Substitutions in a helical minibinder against an archaeal CBS domain protein

The target was a CBS domain-containing protein from Archaea, and the sequence used may represent a single domain of it. The binder was a 63-residue miniprotein with two helices joined by a loop.

Target sequence: MKVRHWIDEDVATSSGDISIKEAISILYKRHIGSIIIIDKDKKCKGIFTERDAIRVIADDIPLNTRLAEVMTTNLKTIDEHATFSMAKEIMRTHNIRHLPVVDEQGRLIGLLSLRKILDEVHEMHKIGR

Starting binder sequence: MSEEERRRAKRRYRTWAEGAMEYLEENGEATPESRERAVKRVGRLVFDILDLPSEEDLEEIMQ

Predicted complex (target, then binder):
């Protein structure tokens, strides 16, 4: 089963130029766990997660700091044609709950979240396959 | 603010405040002062983000 069939296409994205405060506002108001940082060509450059927000708060980093200064740049991504099993292994091995899905050019297609995967599997079970 | 919105705000506040304090403990940086600073930063963020009209509304969320 391919990951492109499980992605959330409604993904919060941003450039790295917004402030941490602005990024945190997006996470809080939209009740979401991550923001994907993209460039002008929509290529994935980084991620800022709820855990990153917690770290920034705990480390007393000035909230007017640019998002690019604190985002995770060694992020894991997966190809849109990869299997669901491959995605689960990456998320388990690296202890991550949010995995950007990209095309061959590295452009963001969507987001795979562990919560959404579990919800979708449960719903499929209820309607029968 | 609706009751559902208030309930969500309380959960998010707790998650972030408790998370920040846990992060400080895990890194050996937890003190009464650093905990208080982290909790105040979360509270200020919630106040600003939700555009709360008063400190009383914030105190309710922080409970």
């Amino acid at each position: 089963m391919k990951v492109r069939h499980w992605i959330d296409e409604d993904v919060a994205t941003s450039s790295g130029d917004i402030s941490i405060k602005e990024a945190i506002s997006i996470l809080y108001k939209r009740h979401i766990g991550s923001i994907i940082i993209i460039d002008k060509d929509k290529k994935c450059k980084g991620i800022f997660t709820e855990r990153d927000a917690i770290r920034v708060i705990a480390d007393d980093i000035p909230l007017n700091t640019r998002l690019a200064e604190v985002m995770t740049t060694n992020l894991k991504t997966i190809d849109e044609h990869a299997t669901f099993s491959m995605a689960k292994e990456i998320m388990r091995t690296h202890n991550i709950r949010h995995l950007p899905v990209v095309d061959e050019q590295g452009r963001l297609i969507g987001l795979l979240s562990l919560r959404k995967i579990l919800d979708e599997v449960h719903e499929m079970h209820k309607i029968g396959r | 603010m609706s009751e559902e919105e208030r309930r969500r705000a309380k959960r998010r506040y707790r998650t972030w405040a408790e998370g920040a304090m846990e992060y400080l403990e895990e890194n050996g940086e937890a003190t009464p002062e650093s905990r208080e600073r982290a909790v105040k930063r979360v509270g200020r963020l919630v106040f600003d983000i939700l555009d709360l009209p008063s400190e009383e509304d914030l105190e309710e969320i922080m409970q």

The site on the target comprised a helical stretch bearing Ile24, Leu27 and Tyr28, the nearby loop residue His31, a second helix running from Glu50 through Ile57 to Asp59, and a loop from Asp60 to Leu63. All structures and effects on binding described here came from prediction, and none was measured experimentally. Substitutions always refer to the binder, and each mutant was compared with its parent, the best design up to that point.

A9K+E26T+I49L+L50I scored far below the starting design. No reliable complex was predicted. In the parent, binder residues Ala9, Ile49 and Leu50 all met the target's Tyr28, while Glu26 had no lasting contact. Reshaping several neighbors of one aromatic ring may have spoiled the fit, but no single substitution could be blamed.

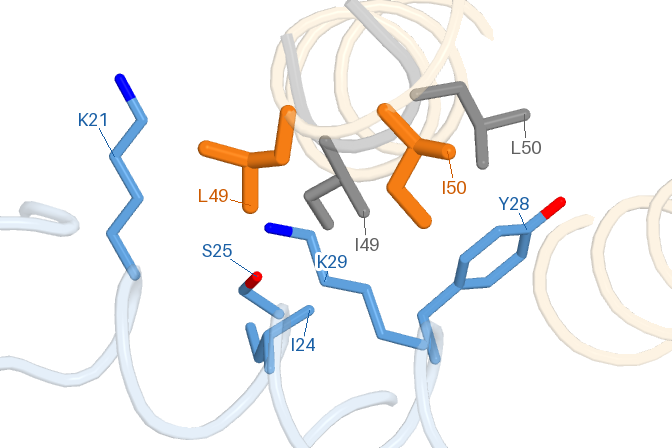
I49L and L50I near target Ile24, Ser25 and Tyr28, with old side chains in gray, new ones in orange and target residues in blue. Only one of the repeated predictions is pictured each time, with dashes for its possible hydrogen bonds; some don't hold up in repeat predictions, and the text doesn't count them.

W16R+L45M was expected to be a much weaker binder, and its position on the target was uncertain. The parent's Trp16 had lain among target Ile24, Leu27, Tyr28, Ala53 and Ile57 and hydrogen-bonded to Glu50, while Leu45 had touched Ile57 and Leu63. Charged arginine was probably a poor replacement for an indole in such nonpolar surroundings.

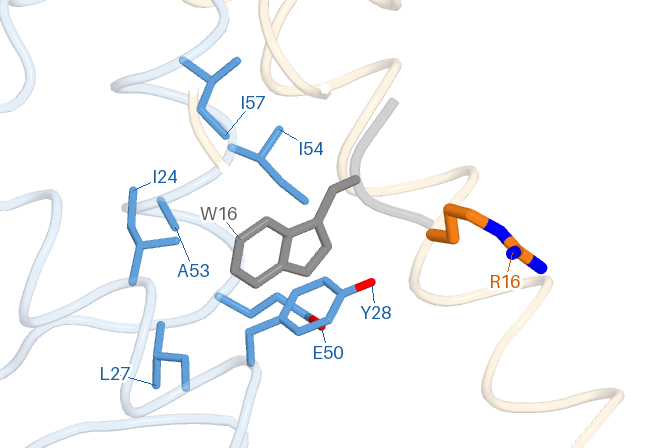
W16R, superimposed on the parent's pose, among target Ile24, Tyr28, Glu50 and Ile57.

A20H+L45F also scored far below the parent. The binder's Ala20 had sat just at the edge of contact with target Ile54, Ile57 and Ala58, and Leu45 had rested against Ile57 and Leu63. Two added rings may have crowded this surface, although there was no dependable model in which to check.

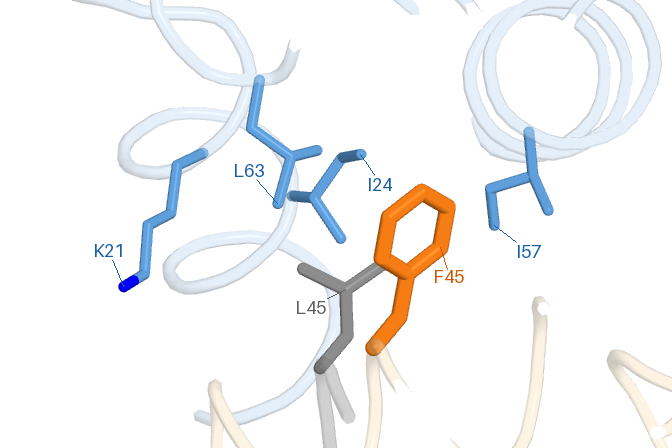
L45F beside target Ile24, Ile57 and Leu63.

For R37Y+I49T, the score fell far below the parent's. Again the complex could not be modelled reliably. Tyrosine could not reproduce the salt bridge from binder Arg37 to target Asp60, and the smaller, polar threonine presumably covered target Ile24, Ser25 and Tyr28 less well than Ile49 had.

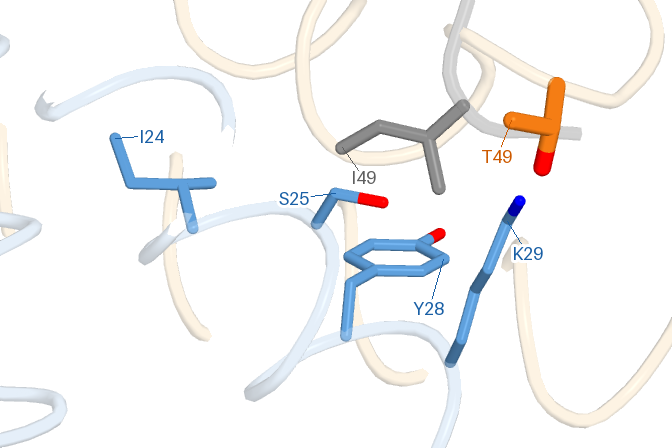
I49T, superimposed on the parent's pose, near target Ile24, Ser25, Tyr28 and Lys29.

R12Y+I49L scored above the starting design and became the parent. The binder's Tyr12 lay against target Tyr28, giving up arginine's salt bridge to Glu50 and hydrogen bond to the Leu27 backbone. Binder Leu49 retained target Ser25 and Tyr28, and binder Arg8 now reached Tyr28 and hydrogen-bonded to its backbone. Pairing the two tyrosine rings may have helped, but with so much also lost, the contacts did not fully explain the gain.

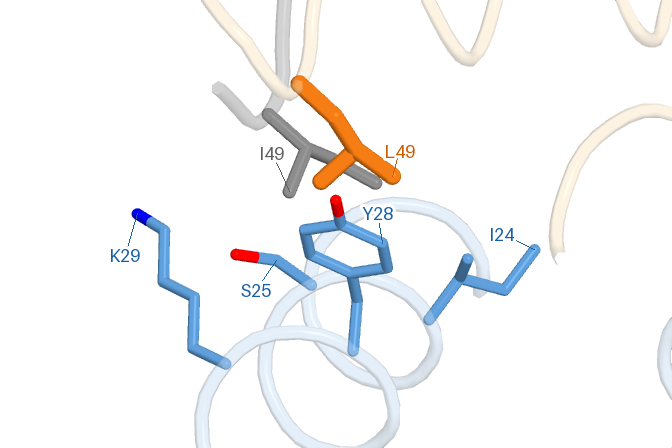
I49L facing target Ile24, Ser25, Tyr28 and Lys29.

E29S+R41L was expected to bind far more weakly than this new parent. No convincing placement emerged. Serine removed the binder's Glu29 from beside the like-charged target Asp59, which should have been harmless. The likelier cost was binder Arg41, which had formed a salt bridge with target Asp60 and hydrogen bonds to the backbone of Val56, Ile57 and Ile61. Leucine could do neither.

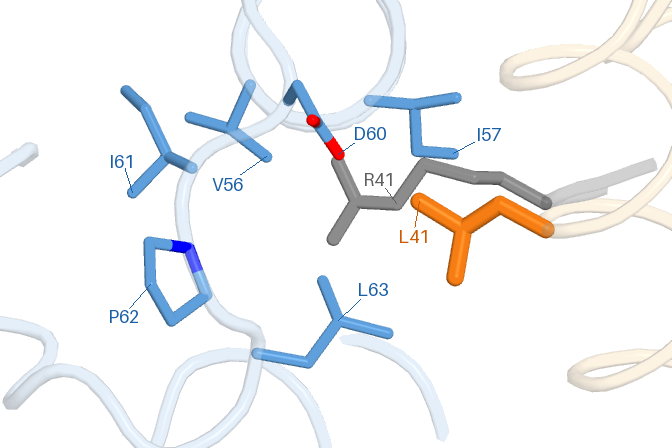
R41L near target Val56, Ile57, Asp60 and Ile61.

G19K+L49E scored below the parent. The binder's Lys19 reached target Ile54, which glycine had only grazed, but Glu49 kept none of leucine's contacts with target Ser25 and Tyr28. The adjacent salt bridge from binder Asp48 to target Lys21 also disappeared. A carboxylate appeared ill suited to this largely nonpolar patch.

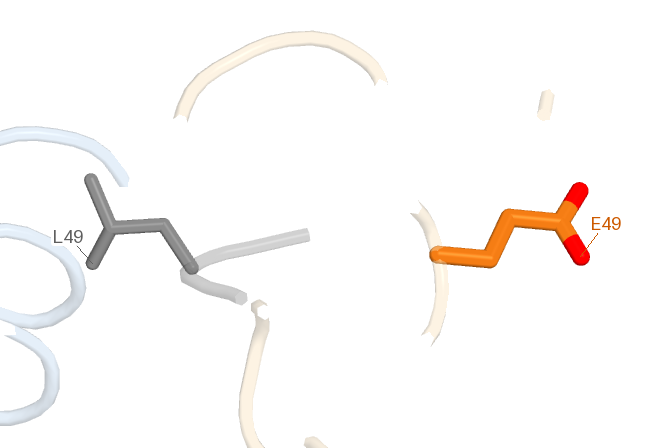
L49E, with the parent superimposed on the mutant's pose and no target residue near enough to draw.

Y12L+N27H+T31S+R41A was predicted to be a much weaker binder. The binder's Leu12 still met target Tyr28, and positions 27 and 31 remained out of contact. Ala41 lost arginine's bonds to target Asp60 and the nearby backbone, while binder Arg8 lost its hydrogen bonds to target Tyr28 and His31. Losing polar anchors at both ends of the site may have been the problem.

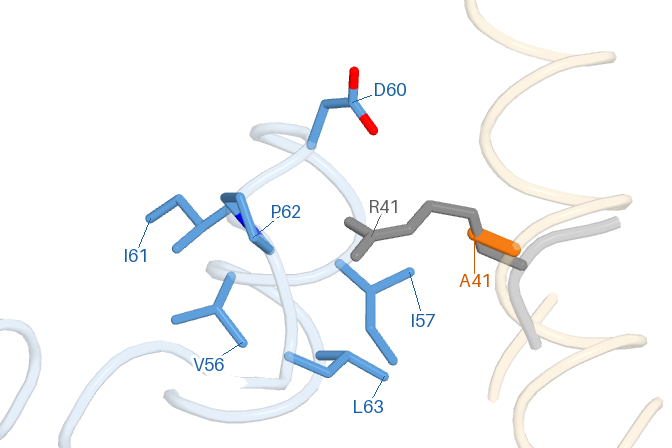
R41A near target Val56, Ile57, Asp60 and Ile61.

With T15R+E29K, the score rose above the parent's, and both substitutions were carried forward. The binder's Arg15 formed a salt bridge with target Glu50, where threonine had made no stable contact, and Trp16 regained its hydrogen bond to that glutamate. Binder Lys29 turned a repulsion from target Asp59 into a salt bridge. Both changes complemented the acidic side of the site, though their contributions were not separated.

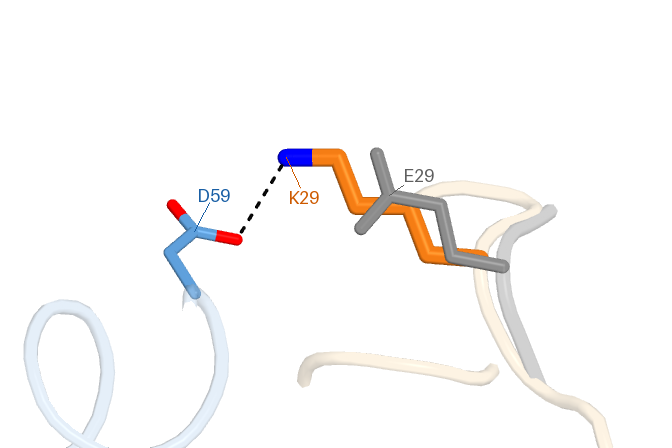
E29K opposite target Asp59.

R8I+R15Y+R37K+L45E scored far below the updated parent. The binder's Ile8 lost arginine's contacts with target Tyr28 and His31. Tyr15 traded the bridge to target Glu50 for contact with Ile54, and binder Trp16 also let go of Glu50. Lys37 preserved the bridge to target Asp60, whereas Glu45 left Ile24 and only brushed Leu63. Releasing Glu50 and placing a charge near nonpolar residues were both plausible costs.

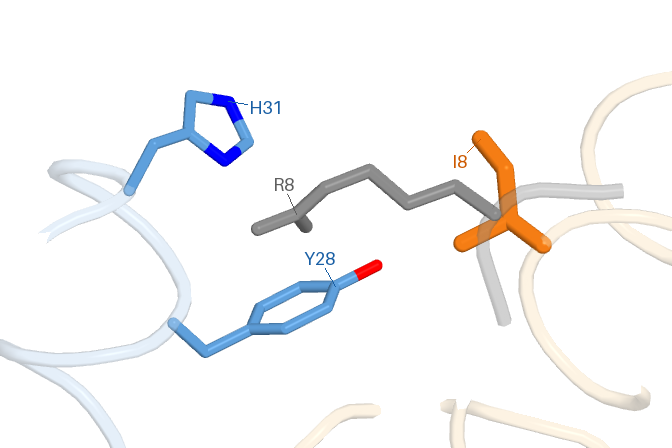
R8I beside target Tyr28 and His31.

The expectation for R8H+G19Y was much weaker binding. The binder's His8 still touched target Tyr28 and His31, but without arginine's hydrogen bonds, and Tyr19 lay against target Ile54. These modest contact changes did not readily explain so large a drop, though a bulky ring in place of glycine may have disturbed the seating of the first helix.

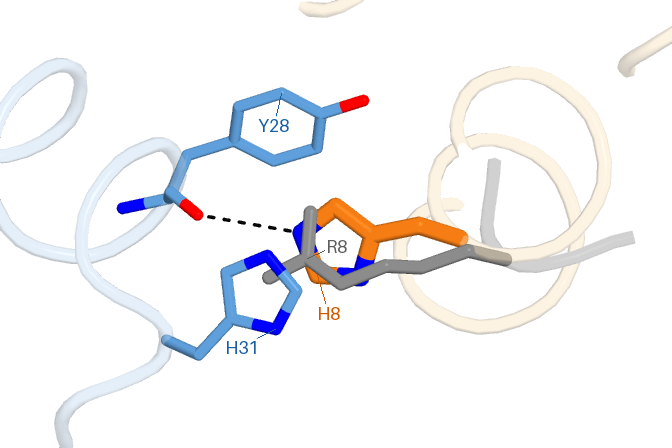
R8H beside target Tyr28 and His31.

R8Y+Y23K+R41L+L50M scored well below the parent, by a large margin. Binder residues Tyr8 and Met50 maintained contact with target Tyr28. Lys23, however, kept only target Ala58, losing tyrosine's contact with Arg55 and hydrogen bond to Asp59. Leu41 made only nonpolar contacts, with target Ile57 and Leu63, and binder Lys29 lost its bridge. The decline probably reflected this broad release of the target's Asp59 and Asp60.

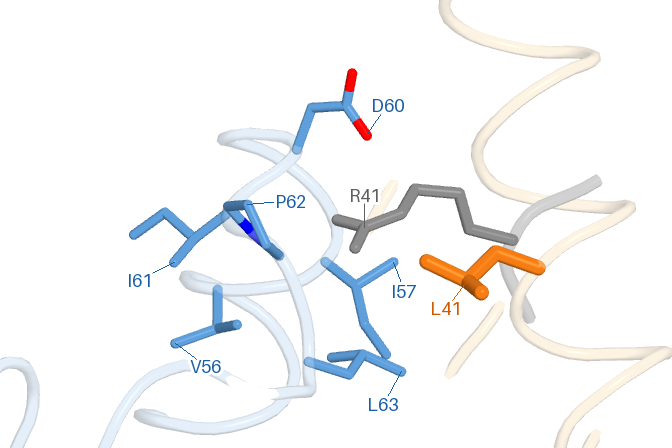
R41L near target Ile57, Asp60, Ile61 and Leu63.

R8L+R15Y+R37Q+L45V was expected to be a weaker binder. The binder's Leu8 and Gln37 made no lasting contacts, and Val45 met target Ile57 instead of Ile24. Tyr15 hydrogen-bonded to target Arg97, but, as in the earlier R15Y mutant, neither it nor binder Trp16 held target Glu50. Giving up the salt bridges to both Glu50 and, from position 37, Asp60 was a likely cost.

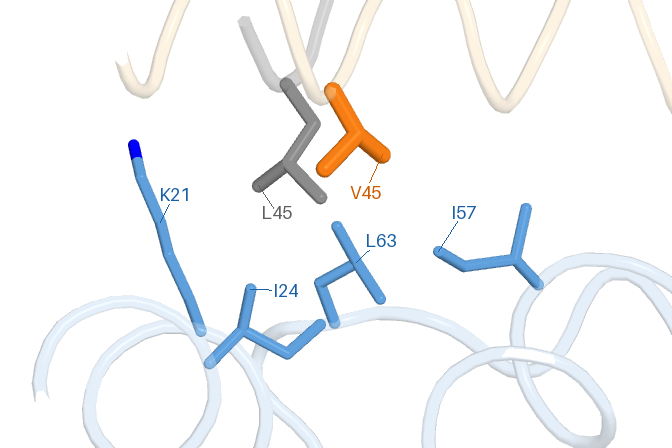
L45V near target Ile24, Ile57 and Leu63.

Y12K+Y23M+L49I+L50M scored below the parent. The binder's Lys12, Ile49 and Met50 all stayed against target Tyr28, and Lys12 added a salt bridge to Glu50. Met23 shifted toward target Arg51 and Ile54, abandoning Ala58 and the hydrogen bond to Asp59. The new bridge apparently did not make up for replacing the two tyrosines.

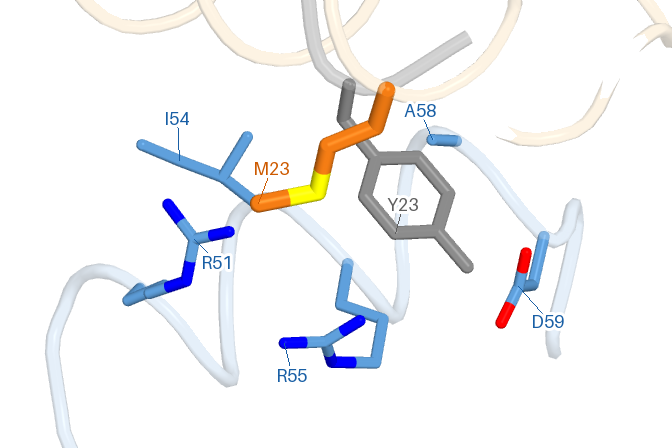
Y23M near target Arg51, Ile54, Arg55, Ala58 and Asp59.

R8I+V39R+L45V+L50A was expected to be a stronger binder and replaced the parent. The binder's Ile8 and Ala50 only skimmed target Tyr28, Arg39 made no stable contact, and Val45 moved from target Ile24 to Ile57. Meanwhile, binder Tyr12 gained a hydrogen bond to target His31, Ala38 reached Ala58 and Leu49 reached Ile24, although Asp48 lost its bridge to Lys21. Smaller side chains may have let the helices settle more closely. R8I and L45V had each appeared in lower-scoring mutants, so neither guaranteed a gain.

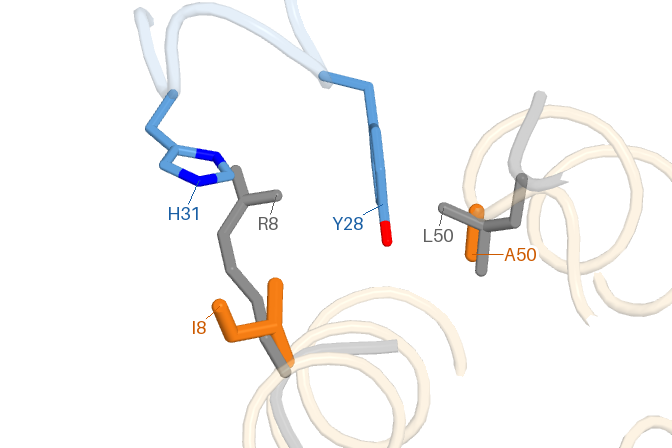
R8I and L50A beside target Tyr28 and His31.

K29R+L49I scored about level with this parent and was not retained. The binder's Arg29 kept the salt bridge to target Asp59, and Ile49 covered target Ile24, Ser25 and Tyr28 as leucine had. Both positions seemed to accept a close chemical relative.

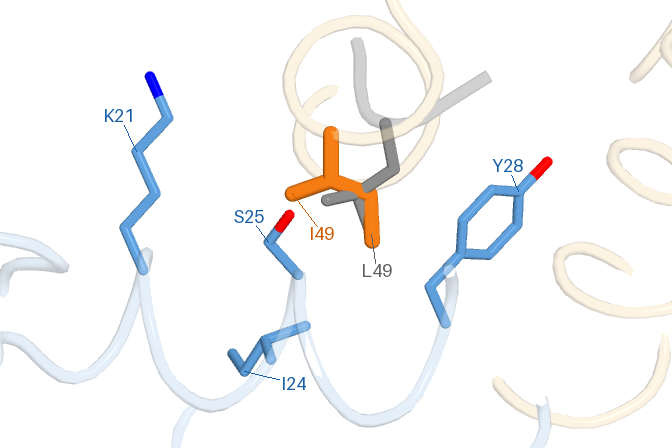
L49I facing target Ile24, Ser25 and Tyr28.

For I8H+G19Y+A20R+R41E, far weaker binding was predicted. The binder's His8 gained hydrogen bonds to target Tyr28 and His31, and Tyr19 and Arg20 both pressed against target Ile54. Glu41, however, lost arginine's backbone hydrogen bonds and placed a negative charge beside target Asp60, while binder Lys29 lost its bridge to Asp59. Repulsion and crowding probably outweighed the added contacts.

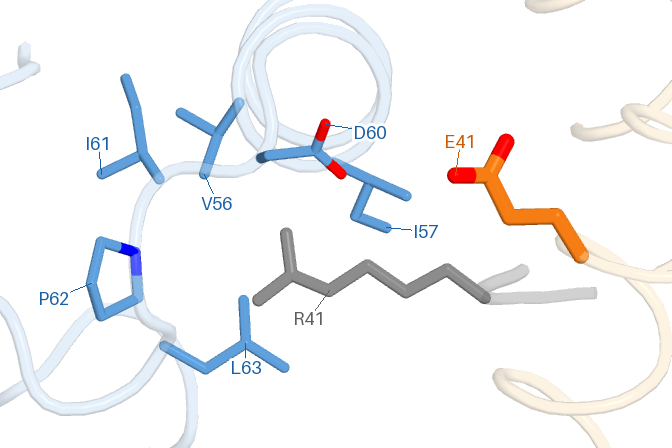
R41E near target Ile57, Asp60 and Ile61.

A9W+G19I scored far below the parent. Despite its size, the binder's Trp9 made no more than alanine's marginal contact with target Tyr28. Ile19 met target Ile54, but binder Tyr12 lost its hydrogen bond to target His31 and Ala38 lost Ala58. Once more, enlarging position 19 accompanied a decline, perhaps by propping the helix away from the target.

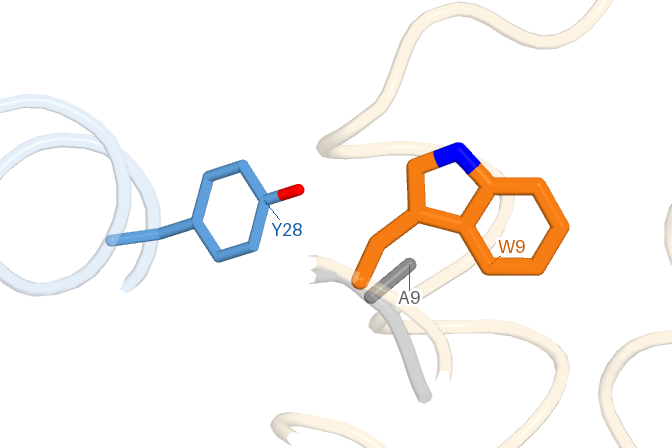
A9W beside target Tyr28.

I8R+R41A was expected to bind about as well as the parent, which was kept. The binder's Ala41 gave up the salt bridge to target Asp60 and the backbone hydrogen bonds, while Arg8 restored hydrogen bonds to target Tyr28 and His31. One anchor may have compensated for the other, and Arg41 was evidently not indispensable in this background.

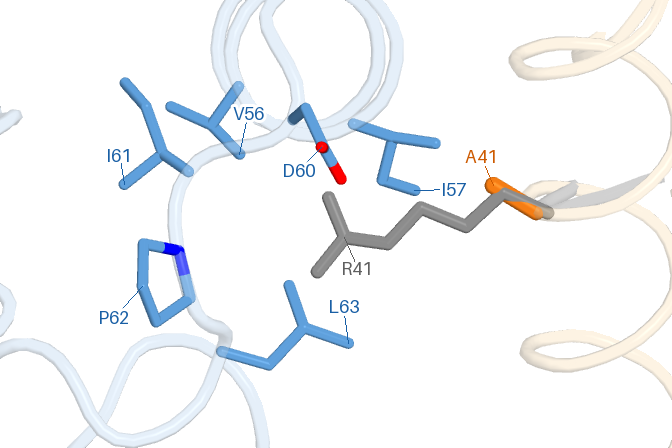
R41A near target Val56, Ile57, Asp60 and Ile61.

The best design overall carried R8I+R12Y+T15R+E29K+V39R+L45V+I49L+L50A. It scored far above the starting design, and its interface was predicted with confidence.

Final binder sequence: MSEEERRIAKRYYRRWAEGAMEYLEENGKATPESRERARKRVGRVVFDLADLPSEEDLEEIMQ

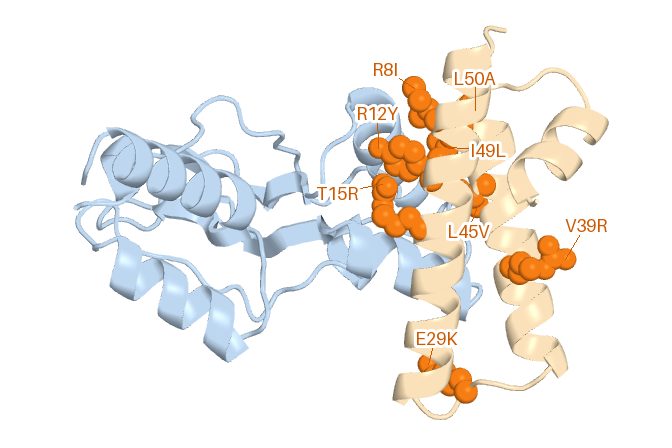
The final complex, with the target in pale blue, the binder in pale orange and side chains differing from the start as orange spheres.

The predictions favored a nonpolar center bordered by positive charges, although every mutant combined substitutions and individual roles remained inferences. At the center, the binder's Trp16 covered target Ile24, Ile54 and Ile57, a compact valine at 45 met Ile57, and leucine or isoleucine at 49 covered Ile24, Ser25 and Tyr28. Binder tyrosines at 12 and 23 combined ring contacts with hydrogen bonds to target His31 and Asp59, respectively. The target's acidic residues were best matched by binder Arg15 for Glu50, lysine or arginine at 29 for Asp59, and Arg41 for Asp60 and the neighboring backbone, the last being replaced without penalty only when Arg8 was restored. The predictions argued against enlarging binder Gly19 or Ala20, replacing Trp16 with a charged residue, making position 49 polar, and putting acidic side chains at 29, 41 or 45.